Researcher: The binder covers a surface of strands, loops and short helical stretches on a TIGR02530 family flagellar biosynthesis protein from Eubacteriales.

The target is: MIQRVSSAQQQTSLNKLRMASDRAAFQSILQERLEQSESVRLSRHAQQRVEQRGIEMTPSLINDISSSVDRASAKGVKDIVVISPRQAFIVNVPSRLIVTAMTTEEMKENVFTNIDGAVIL

The starting binder is: QHVYDSFDGFSPEEKRLTIQAIREFIREQRRAAEAAGAELSPEEFRRRLRRFLRRRMARARRARRAAQ

In silico complex, binder last:
Amino acid sequence: MIQRVSSAQQQTSLNKLRMASDRAAFQSILQERLEQSESVRLSRHAQQRVEQRGIEMTPSLINDISSSVDRASAKGVKDIVVISPRQAFIVNVPSRLIVTAMTTEEMKENVFTNIDGAVIL
Amino acid sequence: QHVYDSFDGFSPEEKRLTIQAIREFIREQRRAAEAAGAELSPEEFRRRLRRFLRRRMARARRARRAAQ
């Protein structure tokens, strides 16, 4: 179930694009606008990982991660791992930032020593 | 239904065991999915993983108590 933004949320999303001045690519503006209100961001490191590993960041996956962050935020945790059958993400909850991404084959115990919780998709 | 659990109150060892168990479960499910040519639905995957983790953690707690 994908919630589409109302007209008022679309206007808010356009205003936020000014604050992200380093992201001037015209084609990405529409993507950001549709996802921005309750979405998560990828760090540059996580973007590189997603590209290198061929991880497909579908709208469904992004929404699931965002929902996981919302629930974790209500519990006051800082860092979570979000796990699916094929990939995992480390997410900083207060900043709504995906810090890194990996395949489940790459998961190692020492990567998760500072994780406050886990969400399984 | 997406948040499994916070690690509140988990010892460092319990965190390690949980992550290890998740890796083992994912490895086994991937192997089974490849053999069957089909993957579990997300809901069934979560349900089985939760059950697997509960058993593993209960077993670990019993072993710790028995060792004193």

How do they fit together?

Modeller: A short binder strand pairs with the target's backbone at Ala118, while two binder helices lie against target residues including Ile83, Phe112 and Ile120. All structures and outcomes here are model predictions, so experiments might show something different. Each variant builds on the running best and is compared with it.

Researcher: What does isoleucine in place of the binder's Phe7 do?

Modeller: It is predicted to bind worse. Phe7 lies in a loop against target residues Ile115 to Ala118 and forms a backbone hydrogen bond with Asp116. The variant cannot be placed reliably, so I can only infer that a branched side chain suits this stretch less than a flat ring.

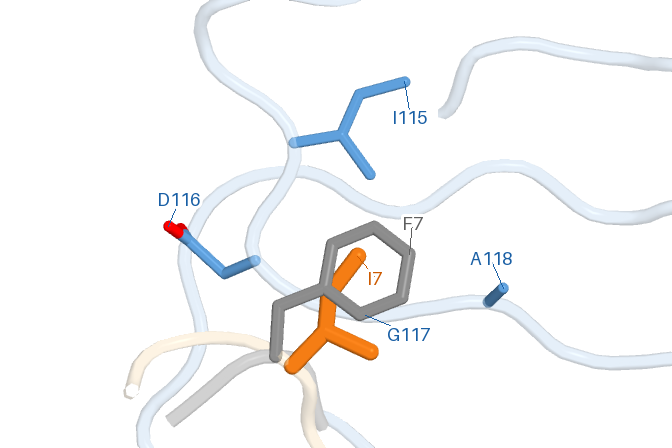
Isoleucine in place of Phe7 beside target Ile115 to Ala118, with the old side chain gray, the new orange and target residues blue. Each close-up shows one of several predicted models, with close polar atoms joined by dashes; the text goes by what most predictions agree on, which may be fewer bonds.

Researcher: And valine in place of His2?

Modeller: Predicted binding is unchanged. This loop histidine only grazes the target, whereas valine meets its Val119. Binder Asp5 gains a salt bridge to target Lys75, but binder Tyr4 leaves Ile120, perhaps cancelling the gains. The starting design stays.

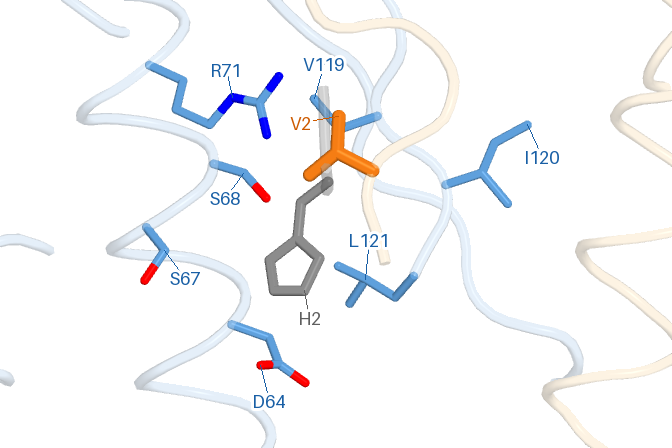
Valine in place of His2, with target Arg71, Val119, Ile120 and Leu121.

Researcher: What about glutamine in place of Arg46, in the second helix?

Modeller: That is predicted to bind better and becomes the running best. Arginine rests against target Ile120 and Leu121. Glutamine touches Pro85 and Leu121 and hydrogen-bonds to the Leu121 backbone, while binder Leu53 reaches Ile120. A shorter, neutral hydrogen-bond donor may fit this largely nonpolar patch more easily.

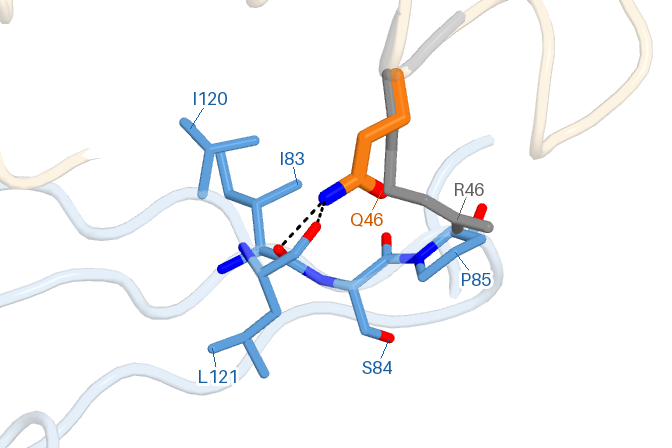
Glutamine in place of Arg46 near target Pro85, Ile120 and Leu121, with the old binder laid onto the new pose.

Researcher: Serine in place of Ile26, in the first helix?

Modeller: Predicted binding is greatly reduced, and the variant has no dependable placement. Ile26 only brushes target Met107 in the running best, so its direct contacts do not explain so large a loss.

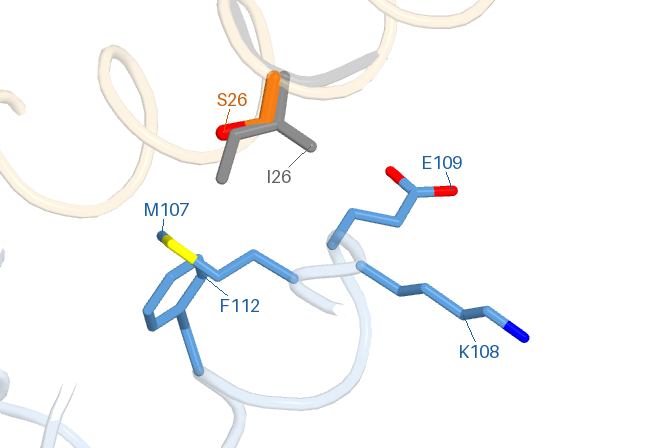
Serine in place of Ile26 near target Met107 and Phe112, with the variant laid onto the earlier pose.

Researcher: How about proline in place of His2 with isoleucine in place of Arg30?

Modeller: Predicted binding is improved, and both carry forward. Where the old residues made glancing contacts, proline meets target Leu121 and isoleucine meets Glu105. The binder shifts, adding a backbone hydrogen bond from its Val3 to target Ile120, a salt bridge from Lys15 to Asp116, and a hydrogen bond from Arg23 to the Lys108 backbone. The new seating may explain the gain, but neither mutation can be credited alone.

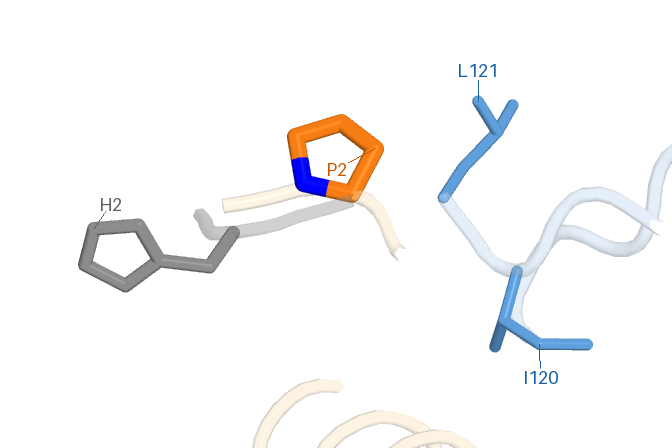
Proline in place of His2, with target Ile120 and Leu121.

Researcher: Take arginine in place of Ser6, asparagine in place of Phe7 and glutamate in place of Lys15.

Modeller: That variant is predicted to bind far worse, with no trustworthy pose. Ser6 had little contact, but the Phe7 ring is gone, and glutamate puts a negative charge where lysine paired with target Asp116. Lost packing and repulsion are both plausible causes.

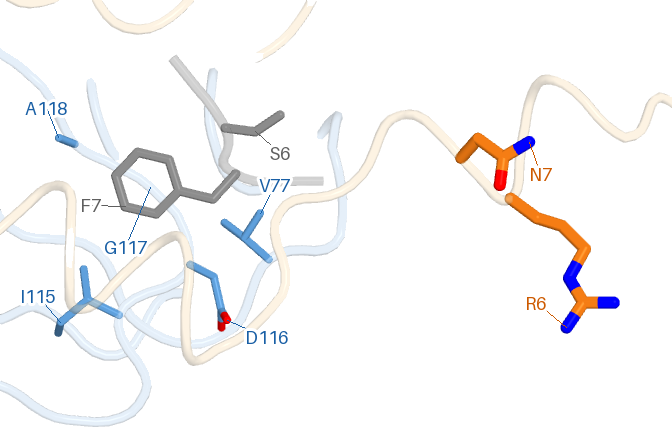
Asparagine in place of Phe7 and arginine in place of Ser6 near target Val77 and Ile115 to Ala118, laid onto the earlier pose.

Researcher: What of alanine in place of Ile19 and lysine in place of Arg23?

Modeller: Predicted binding is sharply reduced. From the first helix, Ile19 touches target Phe112 and Ile115, and Arg23 hydrogen-bonds to the backbone of Met107, Lys108 and Asn110. Alanine offers less nonpolar surface and lysine has different hydrogen-bond geometry, but the variant's placement is uncertain and their effects cannot be separated.

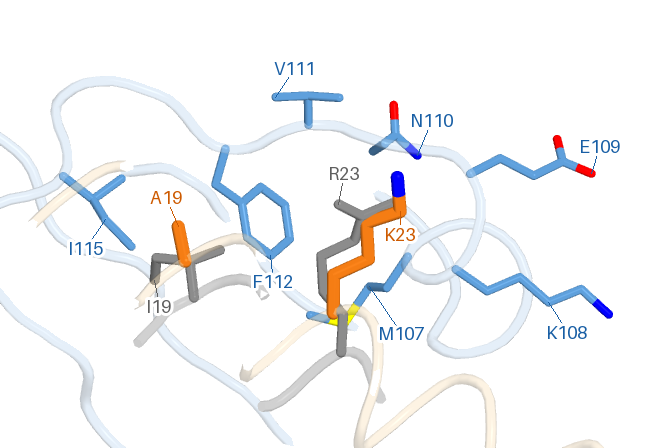
Lysine in place of Arg23 and alanine in place of Ile19, with target Met107 to Phe112 and Ile115.

Researcher: Phenylalanine in place of Val3?

Modeller: It is predicted to bind worse. Phenylalanine keeps the backbone hydrogen bond to target Ile120 and adds packing there. However, binder Gln46 trades its contacts with Ile83 and Ser84 for Leu121, and binder Arg23 stops packing against Met107. The bulky ring may nudge the helices out of position.

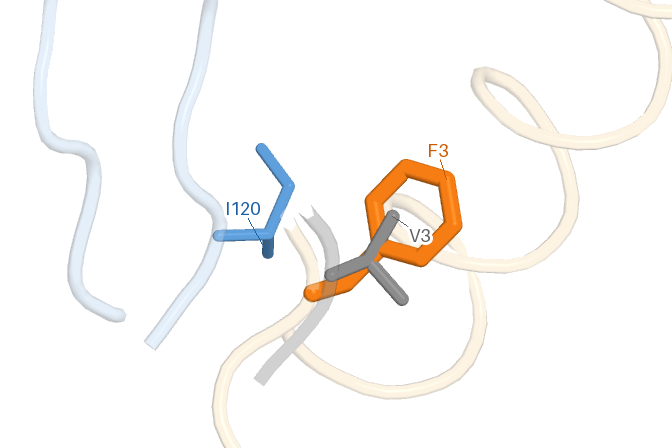
Phenylalanine in place of Val3, with target Ile120.

Researcher: And valine in place of Ile26?

Modeller: Predicted binding is much reduced. Isoleucine now nestles against target Met107, while valine, one carbon smaller, only skims Thr104. Reach may matter in this particular pose, though that seems a small change for such a drop.

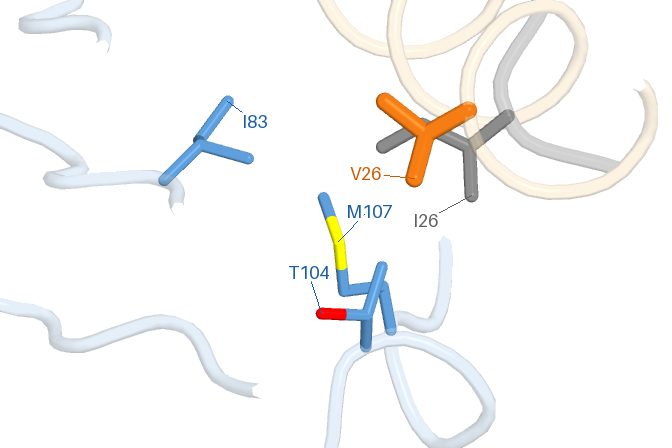
Valine in place of Ile26, with target Ile83, Thr104 and Met107.

Researcher: What happens with proline in place of Val3?

Modeller: Predicted binding is improved, making this the running best. Proline loses the backbone hydrogen bond to target Ile120 and hardly contacts Ala118 and Val119. Yet the backbone of binder Pro2 now bonds to target Arg71, and binder Tyr4 reaches Val77 and Ile80. Consecutive prolines may stiffen the loop and position its neighbours.

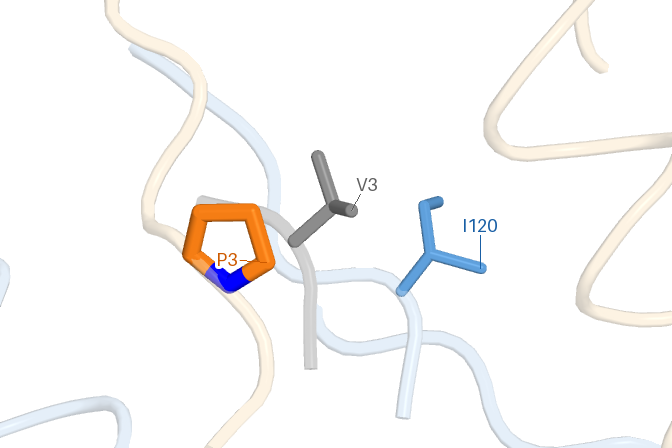
Proline in place of Val3, with target Ile120.

Researcher: Aspartate in place of Glu39 with isoleucine in place of Leu49?

Modeller: The pair is predicted to bind worse. The loop glutamate's faint contact with target Arg86 disappears. Leu49, in the second helix, spans target Ile83 and Ile120, but isoleucine reaches only Ile120. Binder Arg23 also loses hydrogen bonds to Lys108 and Asn110. Leucine's shape may fit better, although the mutations are not separated.

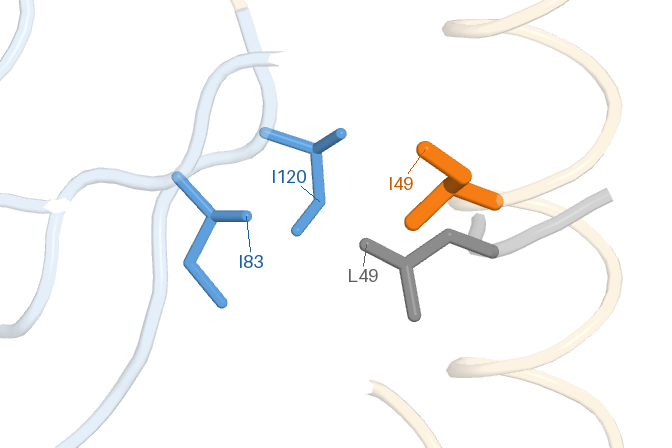
Isoleucine in place of Leu49, with target Ile83 and Ile120.

Researcher: How does methionine in place of Phe7 fare?

Modeller: It is predicted to bind much worse, and no convincing complex emerges. Phe7 covers target Ile115, Asp116 and Gly117. Methionine is nonpolar but flexible, so together with the isoleucine result, this suggests that the rigid ring matters.

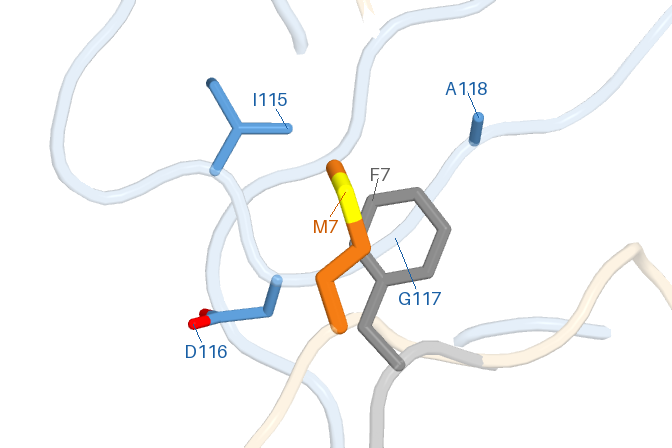
Methionine in place of Phe7, with target Ile115 to Ala118.

Researcher: Consider valine in place of Asp5, arginine in place of Gln20 and glycine in place of Arg23.

Modeller: This is predicted to bind better, and all three enter the running best. Valine, which favors strands, keeps the backbone pairing with target Ala118. Glycine gives up Arg23's hydrogen bonds, but Arg20, where glutamine had no lasting contact, lies against target Lys108 and Asn110 and bonds to the Asn110 backbone. Binder Pro3 gains a backbone bond to Ile120, while Tyr4 leaves Ala72, Val77 and Ile80 and gains Ala118. Arg20 may take over part of Arg23's role, though no mutation is isolated.

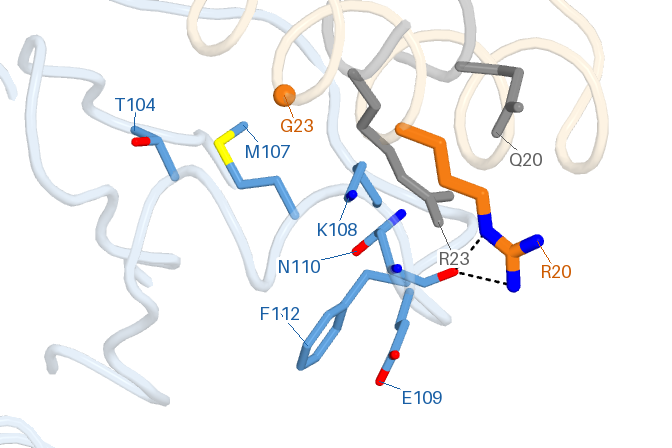
Glycine in place of Arg23 and arginine in place of Gln20, with target Met107, Lys108 and Asn110.

Researcher: Methionine in place of Val5 plus aspartate in place of Gln46?

Modeller: Predicted binding is greatly reduced. Methionine preserves the pairing with target Ala118, but aspartate loses glutamine's packing against Ile120 and Leu121 and its bond to the Ile120 backbone. The salt bridge from binder Lys15 to target Asp116 also goes. Aspartate is the likelier cause, being short, charged and unable to donate a side-chain hydrogen bond.

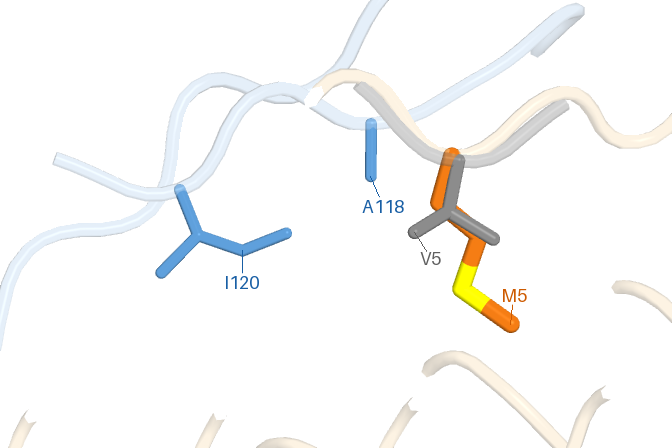
Methionine in place of Val5, with target Ala118 and Ile120.

Researcher: What does serine in place of Ile26 do in this background?

Modeller: Predicted binding is essentially unchanged, so isoleucine stays. Serine keeps target Thr104 but loses Pro85. Binder Arg27, Ile30 and Phe45 gain contacts with Thr104, Arg86 and Ile83, respectively, while Lys15 loses its salt bridge. The same mutation was very costly earlier, so this position's importance apparently depends on its surroundings.

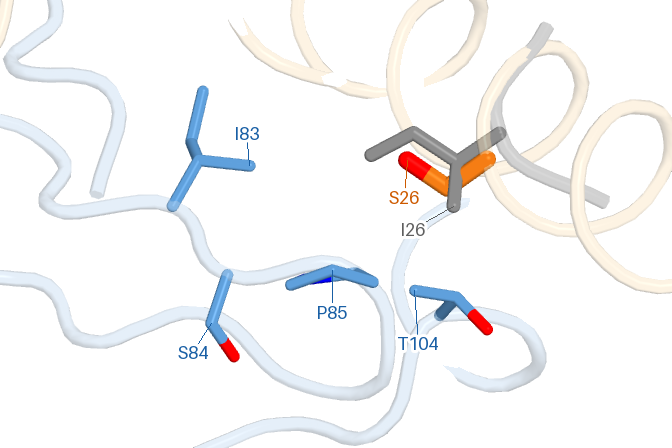
Serine in place of Ile26, with target Ile83, Pro85 and Thr104.

Researcher: Leucine in place of Tyr4 and threonine in place of Ser11?

Modeller: They are predicted to bind about as well as the running best and are not kept. On the strand, leucine retains target Lys75, Gly117 and Val119, exchanging Ala118 for Ala72 and Val77, though binder Pro3 lets go of Ile120. Neither residue at loop position 11 engages the target steadily. Nonpolar bulk may suffice at position 4.

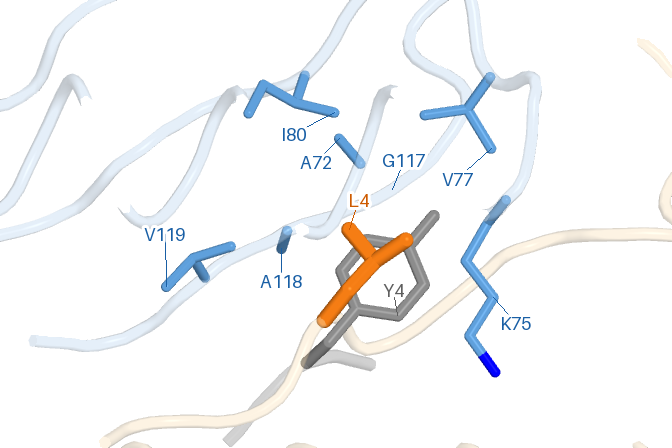
Leucine in place of Tyr4, with target Ala72, Lys75, Val77 and Val119.

Researcher: What about valine in place of Ile22, isoleucine in place of Gln46 and phenylalanine in place of Leu49?

Modeller: That combination is predicted to bind far worse. Valine still touches target Ile83 and Met107, and phenylalanine still touches Ile83 and Ile120. Isoleucine keeps Leu121 but loses Ile120, including the hydrogen bond. That loss could contribute, as could a poorer fit from resizing the other side chains.

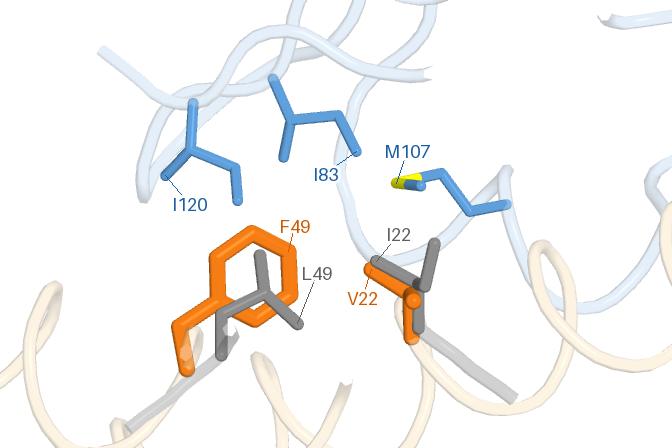
Phenylalanine in place of Leu49 and valine in place of Ile22, with target Ile83, Met107 and Ile120.

Researcher: And glutamine in place of Tyr4, isoleucine in place of Phe7 and glutamine in place of Arg27?

Modeller: Predicted binding is severely reduced, with no credible pose. Removing Arg27 should ease repulsion from target Lys108, but both rings covering the stretch from Ile115 to Val119 are lost. Isoleucine at position 7 was already unfavorable alone, so it probably contributes.

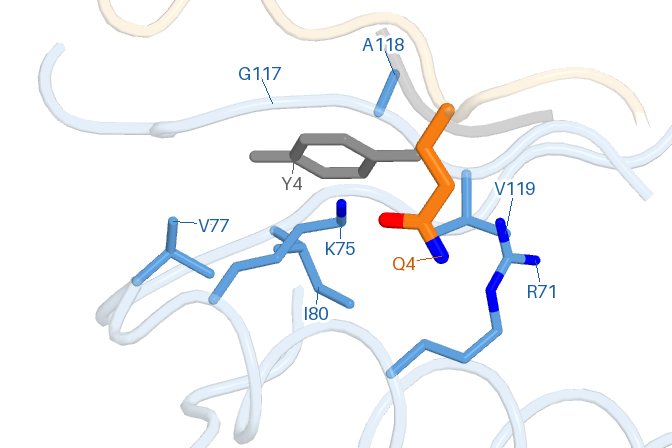
Glutamine in place of Tyr4 near target Lys75, Val77 and Val119, laid onto the earlier pose.

Researcher: Which design is best overall?

Modeller: The one carrying Pro2, Pro3, Val5, Arg20, Gly23, Ile30 and Gln46. It is predicted to bind far better than the start, with a confidently modelled interface.

Its sequence is: QPPYVSFDGFSPEEKRLTIRAIGEFIREQIRAAEAAGAELSPEEFQRRLRRFLRRRMARARRARRAAQ

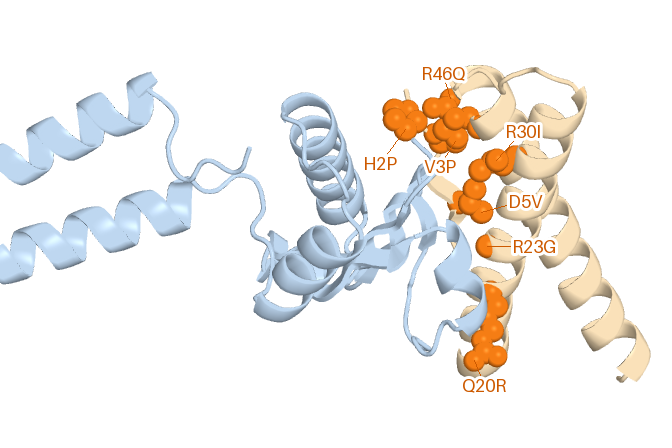
The final complex, with the target pale blue, the binder pale orange and side chains that differ from the start as orange spheres.

Researcher: So what does this target want from a binder?

Modeller: The predictions favor backbone pairing along target Asp116 to Ile120, with prolines leading into the binder strand, tyrosine or leucine at position 4, and phenylalanine at 7. From the helices, they favor nonpolar Ile19 against target Ile115, Ile22 and Leu49 against Ile83, and Phe45 by Pro85. The favored polar contacts are Lys15 near target Asp116, an arginine reaching the Asn110 backbone, and Gln46 bonding near Ile120, though most of these helix preferences rest on contacts or combined mutations.

They argue against replacing Phe7, putting a bulky ring at position 3 and, less certainly, placing acidic residues at 15 or 46. Shrinking Ile26 calls for caution, since its predicted cost depends on the rest of the binder.